User: How does this antibody Fv sit on its target, a MoaD/ThiS family protein from Caldalkalibacillus?

Target: MHIYLRAYGHLEHYLQQGEYAGDDQQWVKLKTDSLSIKSIIRSLGIPDQEVCFLVRNGEFMDWDEQVQEGDRIELIPPIEGG

Starting design: VH: QVQLQQSGAELVRPGTSVKISCKASGYTFTDLRIGWVKQRPGHGLEWIGDIYAGSGNTNYNEKFKGKATLTADTSSSTAYMQLSSLTSEDSAVYFCATSVNLENYWGQGTTLTVSS VL: DIQMTQSSSSFSVSLGDRTTITCKASEDIRNLVAWFQQKPGNAPRLLISGYNMLATGVPSRFSGSGSGKDYTLSITSLQTEDVATYYCQQTRDYPKTFGGGTKLEIK

In silico complex, binder last:
């Protein structure tokens, strides 16, 4: 199964380990056997508390929702310093 | 109830250093980042950097690299910002802030005056 | 760095009026904008977080809108407690830059 991830702020570092290296990366294509977004995020080395909420295909995603082939998921960090 | 309590106002001379504290309560300190913001009169708000209290990992605005050093003490649930080589340009109010879920909390501010 | 521009530094409004405050980003920030209210002597207060989410405890007369580079904070039925300086902040990239602020005054 393939999904597409995009991260913002300090989370971008965690997605730059793959073939995407650079400043203006939009989406990282990920091959995964997992249906759990939480398991996928952990497999990238992202601590649970570093992601505030998820947006799947332009809409808020609950943490217990299953991912589907071709999903576009945005990882939103906590708002800090304002 | 989440609270960030900052240390009191400082009056210091140029060329010295100062360490501002931000004591957190009402949440698990090691779970979240604490950010720091500078406000000079007439200059609005500037983001300085943040620290993830759980690991001590930091991100700095390049403008403040070498000026500000962010640390965290998990035993006291306190974040610190040290400002070095002080000049009059460092005179400002400094805030710490954190986000707990979708809620945003700020310290009361610490006024720093650097006077020759 | 992504620059955030608030074109008006101040303006006066009448009680009960609707007003808007605008903010322009130098790049597409994908609706990752926050809006803050600050009164003299106080810390900033979050009003609107990314994707136009109203912060807890903020009155529903505050709302955010916009996309791409252009964003707006709206205040309907302006009240005396809304006299403050308002800042936008982009949260897409480090450093998390603020706009210069817009001060609202009562006519």
């Amino acid at each position: 199964m393939h999904i597409y991830l995009r991260a913002y702020g300090h989370l971008e570092h965690y997605l730059q380990q793959g073939e995407y290296a650079g400043d203006d990366q939009q989406w990282v294509k990920l091959k995964t056997d997992s249906l759990s977004i939480k398991s996928i995020i952990r497999s990238l080395g992202i601590p649970d508390q570093e992601v505030c909420f998820l947006v799947r295909n332009g809409e808020f995603m609950d943490w217990d929702e299953q991912v589907q082939e071709g999903d576009r998921i945005e990882l939103i960090p906590p708002i800090e310093g304002g | 109830q989440v609270q960030l309590q900052q240390s009191g106002a400082e009056l210091v001379r140029p060329g010295t250093s100062v360490k501002i504290s931000c004591k957190a309560s009402g949440y698990t300190f090691t779970d979240l980042r604490i950010g720091w913001v500078k406000q000079r009169p007439g200059h609005g708000l500037e983001w300085i950097g943040d620290i993830y209290a759980g690991s001590g990992n930091t991100n700095y605005n390049e403008k403040f690299k070498g000026k500000a050093t962010l640390t965290a003490d998990t035993s006291s649930s306190t974040a610190y910002m040290q400002l070095s080589s002080l000049t009059s340009e460092d005179s400002a109010v400094y805030f710490c802030a954190t986000s707990v879920n979708l809620e945003n909390y700020w310290g009361q501010g610490t006024t720093l005056t650097v006077s020759s | 760095d992504i620059q955030m521009t608030q074109s008006s530094s101040s303006f006066s409004v009448s009680l009960g009026d609707r007003t808007t405050i605008t903010c322009k980003a130098s790049e597409d920030i994908r609706n990752l904008v926050a809006w803050f209210q600050q009164k003299p002597g106080n810390a900033p207060r979050l009003l609107i977080s990314g994707y136009n989410m109203l912060a807890t405890g903020v009155p529903s007369r505050f709302s955010g809108s916009g996309s791409g580079k252009d964003y707006t904070l709206s205040i309907t039925s302006l009240q005396t407690e809304d006299v403050a300086t308002y800042y936008c902040q982009q949260t897409r990239d480090y450093p998390k830059t603020f706009g210069g602020g817009t001060k609202l005054e009562i006519k």

Model: The structures and binding effects here are inferred by computation, not observed. H: and L: mark the antibody's heavy and light chains, each numbered sequentially; unprefixed residues belong to the target.

The light chain covers the target's strand residues Tyr8, Phe53, Val55 and Ile76. Both chains meet the tail around Ile79 to Gly81, and H:Arg33 forms a salt bridge with Glu50. Each design is compared with the parent, the best so far.

User: With H:aspartate 31 to glutamate, does the binder become less sticky?

Model: No, it is predicted to be about equally sticky. In CDR-H1, the aspartate grazes Gln49, while the longer glutamate hydrogen-bonds to it. Elsewhere, L:Met53 loses contact with Phe60. The parent stays.

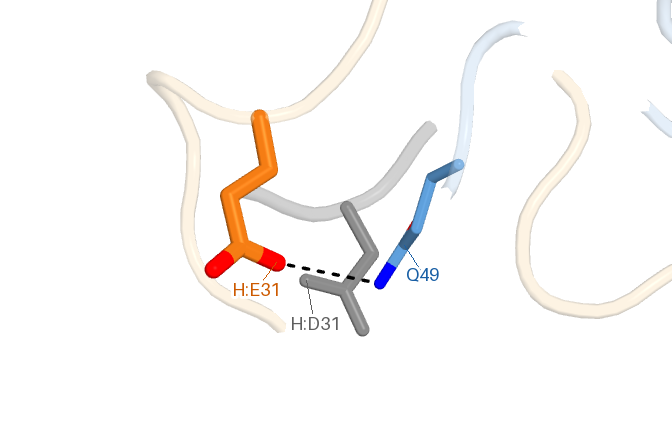
H:aspartate 31 (gray) to glutamate (orange), with the target's Gln49 in blue. Only one of the repeated predictions is pictured each time, with dashes for its possible hydrogen bonds; the text follows the consensus of the predictions, so the two can differ.

User: Sort H:serine 99 to asparagine: stronger binder, weaker binder, or no change.

Model: Weaker, by prediction, so it is dropped. This CDR-H3 serine hydrogen-bonds to the Ile79 backbone. An amide may suit that spot poorly, but the design has no reliable pose to show why.

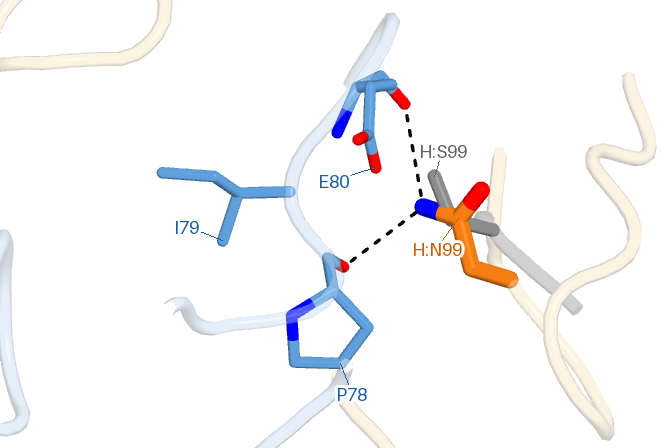
H:serine 99 to asparagine, with Pro78, Ile79 and Glu80.

User: In which direction does H:aspartate 31 to glycine push binding?

Model: Downward, as modelled, so aspartate stays. Glycine removes the charged side chain beside Gln49 and may loosen the loop, though the new contacts are uncertain.

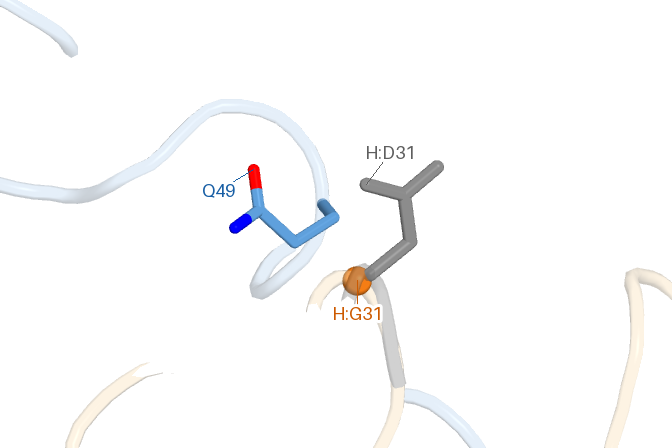
H:aspartate 31 to glycine, laid onto the parent's pose beside Gln49.

User: Would H:asparagine 104 to tyrosine make the complex more or less stable?

Model: Less stable, in the prediction, and it is not kept. This CDR-H3 asparagine only brushes Ile79. A large ring might crowd the target's tail, but the design cannot be placed with confidence.

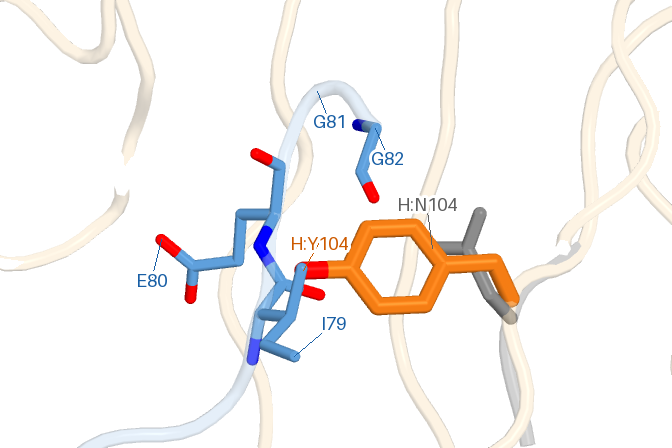
H:asparagine 104 to tyrosine, overlaid on the parent's pose with Ile79 to Gly82.

User: Should L:serine 49 to glycine go into affinity maturation?

Model: Optional; predicted binding seems unaffected. The framework serine rests against Ile79, which glycine hardly reaches. L:Leu46 gains contact with Ile79, perhaps compensating. The parent is unchanged.

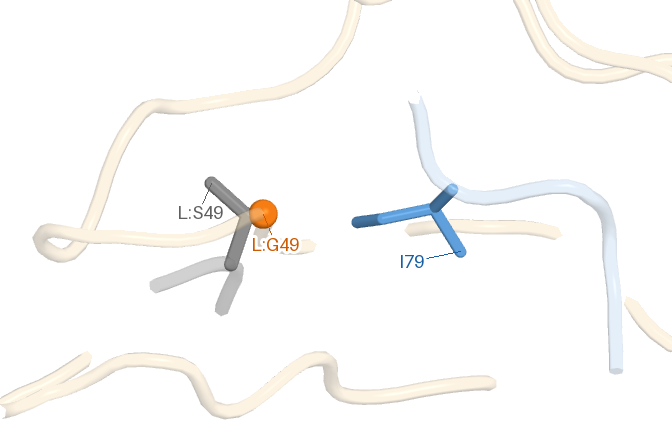
L:serine 49 to glycine, with Ile79.

User: Does H:tyrosine 52 to glutamine make the binder less sticky?

Model: Yes, it is computed to be less sticky, so tyrosine remains. The CDR-H2 ring only skims Pro47 and Glu50, and glutamine's placement is uncertain, so the contacts leave this loss unexplained.

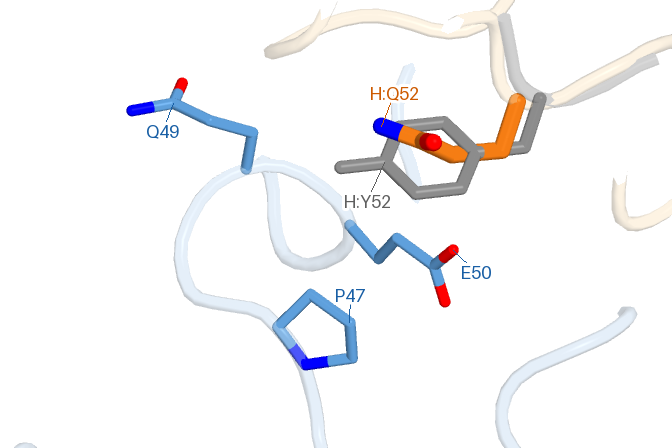
H:tyrosine 52 to glutamine, with Pro47, Gln49 and Glu50.

User: Which bin takes H:alanine 97 to glutamate: stronger, weaker or no change?

Model: Weaker, by prediction, so alanine stays. It sits at the base of CDR-H3, just touching Gly81 and Gly82. No trustworthy pose emerges, but a longer, charged side chain may be hard to accommodate beside the acidic tail.

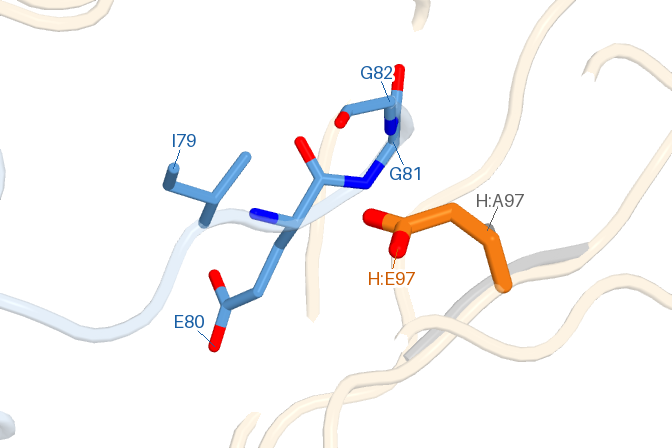
H:alanine 97 to glutamate, laid onto the parent's pose with Ile79 to Gly82.

User: Which way does H:asparagine 104 to lysine push binding?

Model: Downward, as computed, and it is discarded. What replaces asparagine's faint contact with Ile79 is unresolved. Since lysine and tyrosine both lose, space here may be limited.

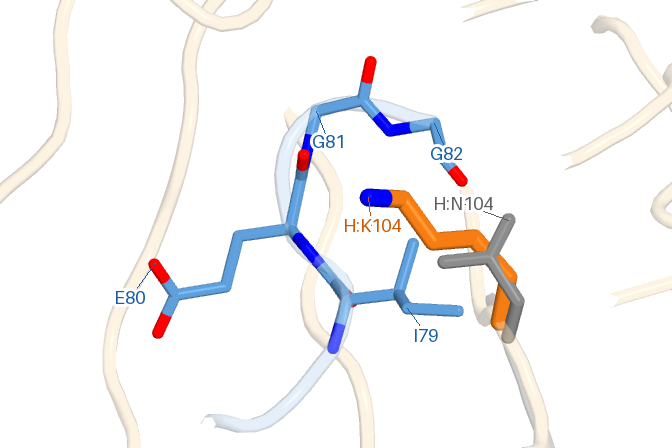
H:asparagine 104 to lysine, overlaid on the parent's pose with Ile79 to Gly82.

User: With L:tyrosine 94 to leucine, is the complex more or less stable?

Model: More stable, by prediction, and this design becomes the parent. In CDR-L3, leucine keeps tyrosine's packing against Gly9 and His10 without its hydrogen bond to His10. H:Arg33 also loses its His10 bond, and L:Met53 leaves Phe60. However, H:Arg33 now packs against Glu50, and L:Lys96 hydrogen-bonds to the Gly82 backbone. The smaller side chain may let its neighbours settle better.

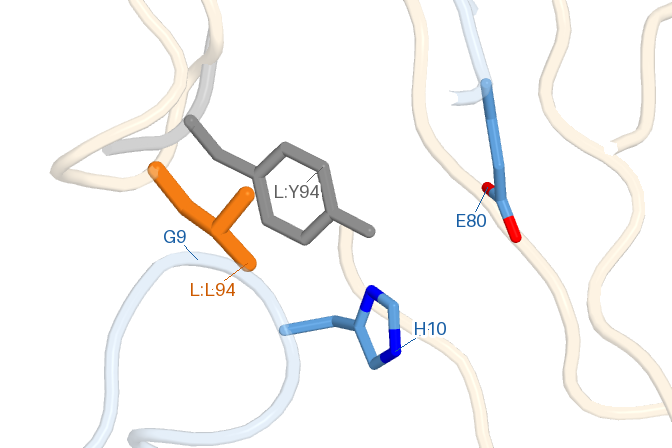
L:tyrosine 94 to leucine, with Gly9, His10 and Glu80.

User: Does L:glycine 50 to tyrosine belong in affinity maturation?

Model: Yes; it boosts predicted binding greatly and joins the parent. Where this CDR-L2 glycine scarcely meets Ile79, tyrosine lies against Phe53, Phe60, Ile76 and Ile79. Covering that hydrophobic patch probably drives the gain. Other contacts shift too: Ile79 trades L:Ser49 for L:Leu32, and the hydrogen bond from H:Ser99 moves to Glu80.

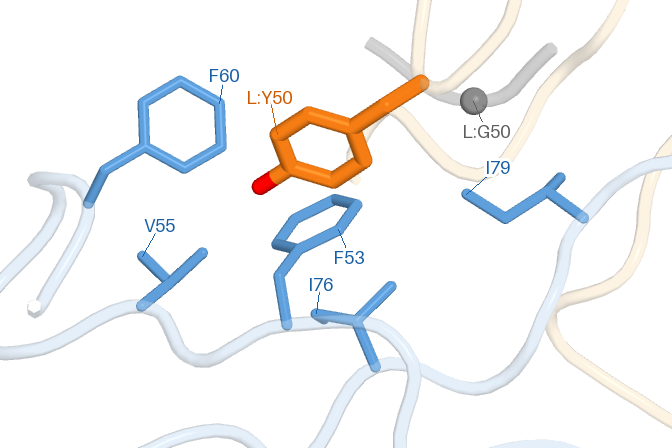
L:glycine 50 to tyrosine, with Phe53, Val55, Phe60, Ile76 and Ile79.

User: Is the binder less sticky with L:lysine 96 to tyrosine?

Model: No, about equally sticky as modelled, so the parent stands. This CDR-L3 position gives up its hold on Gly82 for packing against Gly9 and Glu80 and a hydrogen bond to the His10 backbone. H:Ser99 loses its Glu80 bond, while H:Arg33 regains one to His10. The exchanges seem to cancel.

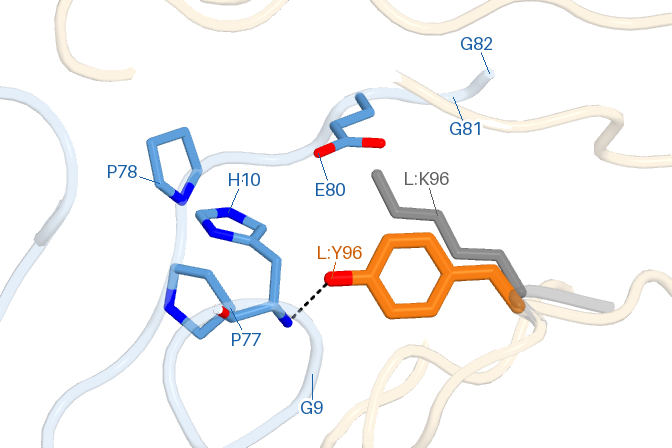
L:lysine 96 to tyrosine, with Gly9, His10, Glu80 and Gly82.

User: Sort L:leucine 32 to alanine: stronger, weaker or no change.

Model: Weaker, in the prediction, so leucine is retained. From CDR-L1 it spans Tyr8, Ile76 and Ile79, whereas alanine reaches only Tyr8. Losing both isoleucine contacts is the likely cost.

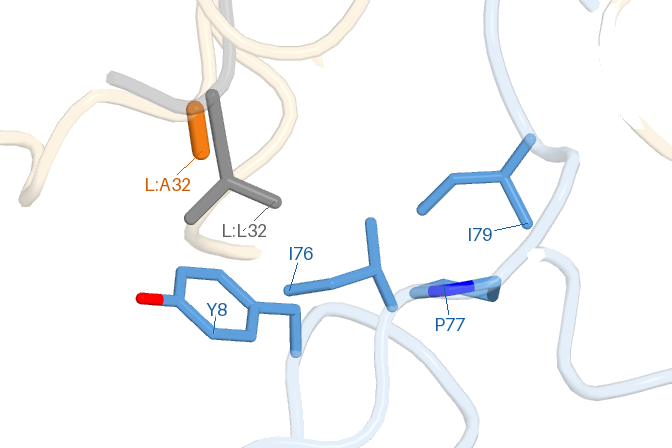
L:leucine 32 to alanine, with Tyr8, Ile76, Pro77 and Ile79.

User: Where does H:aspartate 31 to glutamine push binding?

Model: Downward, by prediction, leaving the parent in place. Both side chains lean on Gln49, so contacts do not explain it. With glutamate tolerated and glycine also worse, negative charge may matter here.

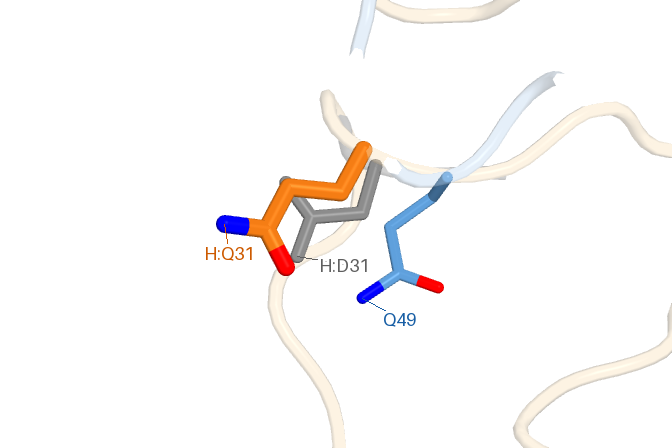
H:aspartate 31 to glutamine, with Gln49.

User: Would the complex be more or less stable with H:serine 99 to leucine?

Model: More stable, as computed, making this the parent. Leucine replaces serine's hydrogen bond to Glu80 with packing against Pro78 and Glu80. L:Lys96 gains a salt bridge with Glu80 and L:Leu32 reaches Pro77, though H:Leu102 leaves Cys52. Given asparagine's loss in an earlier parent, nonpolar bulk seems more useful than size alone.

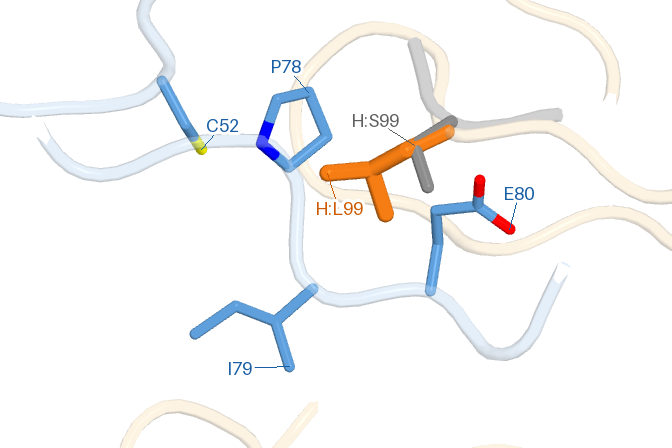
H:serine 99 to leucine, with Cys52, Pro78, Ile79 and Glu80.

User: On this parent, should L:lysine 96 to tyrosine go into affinity maturation?

Model: No; it severely undermines predicted binding, so lysine stays. Tyrosine again meets Gly9, His10 and Glu80, but now the trade sacrifices a Glu80 salt bridge as well as the hold on Gly82. H:Leu99 also loses contact with Glu80. That may be why a previously neutral substitution becomes costly.

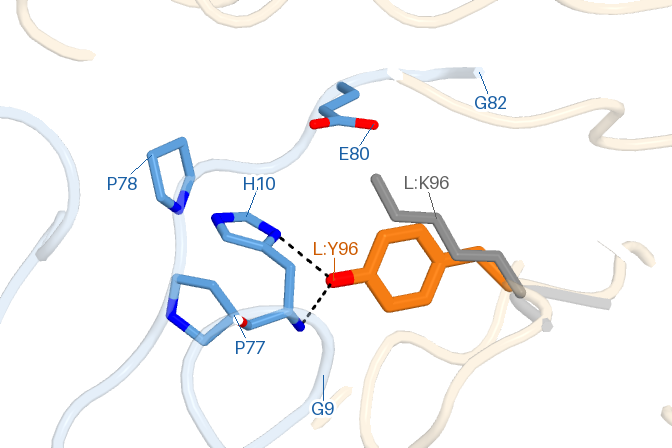
L:lysine 96 to tyrosine, with Gly9, His10, Pro78, Glu80 and Gly82.

User: With L:methionine 53 to glutamine, does the binder become less sticky?

Model: Yes, far less sticky by prediction, and it is rejected. This CDR-L2 methionine touches Phe53 and Phe60; glutamine keeps only Phe60, and L:Leu32 loses Pro77. A polar amide probably suits these rings less than a greasy thioether does.

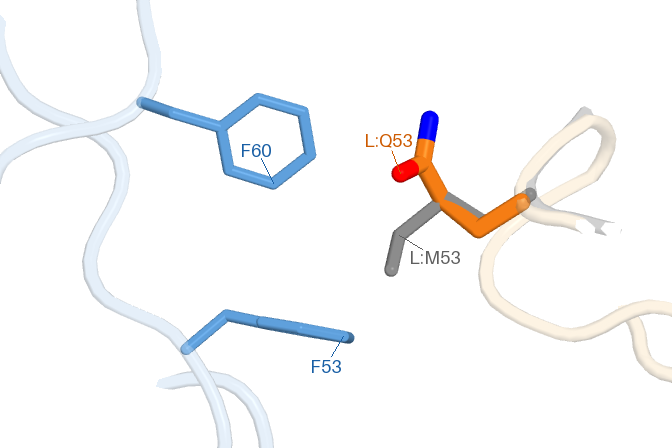
L:methionine 53 to glutamine, with Phe53 and Phe60.

User: Which design is best overall?

Model: The one combining L:tyrosine 94 to leucine, L:glycine 50 to tyrosine and H:serine 99 to leucine. It is predicted to bind far better than the start, with moderate confidence in the modelled interface.

Final design: VH: QVQLQQSGAELVRPGTSVKISCKASGYTFTDLRIGWVKQRPGHGLEWIGDIYAGSGNTNYNEKFKGKATLTADTSSSTAYMQLSSLTSEDSAVYFCATLVNLENYWGQGTTLTVSS VL: DIQMTQSSSSFSVSLGDRTTITCKASEDIRNLVAWFQQKPGNAPRLLISYYNMLATGVPSRFSGSGSGKDYTLSITSLQTEDVATYYCQQTRDLPKTFGGGTKLEIK

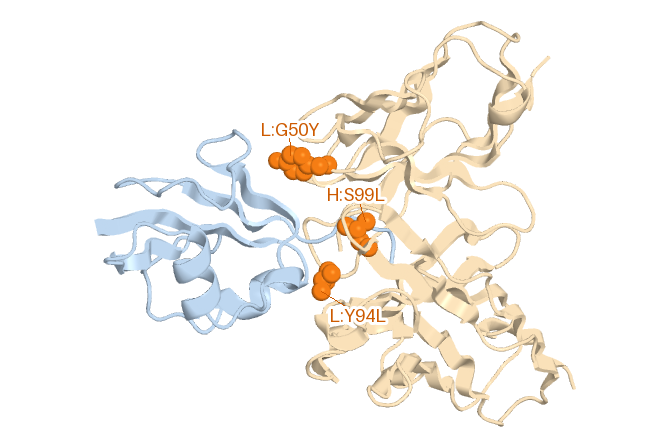
The final complex, with the target pale blue, the binder pale orange and the substituted side chains as orange spheres.

User: What does this target want from a binder?

Model: The predictions favor hydrophobic cover over Phe53, Phe60, Ile76 and Ile79, supplied by aromatic L:Tyr50 and nonpolar L:Met53 and L:Leu32. They also favor aliphatic side chains nearby: L:Leu94 against Gly9 and His10, and H:Leu99 against Pro78 and Glu80. Positive L:Lys96 pairs with Glu80, and H:Arg33, itself untested, pairs with Glu50.

They favor keeping an acid at H:31 and the ring of H:Tyr52. They disfavor large side chains at H:104, glutamate at H:97, amides at H:99 or L:53, trimming L:Leu32, and replacing L:Lys96 when it bridges to Glu80.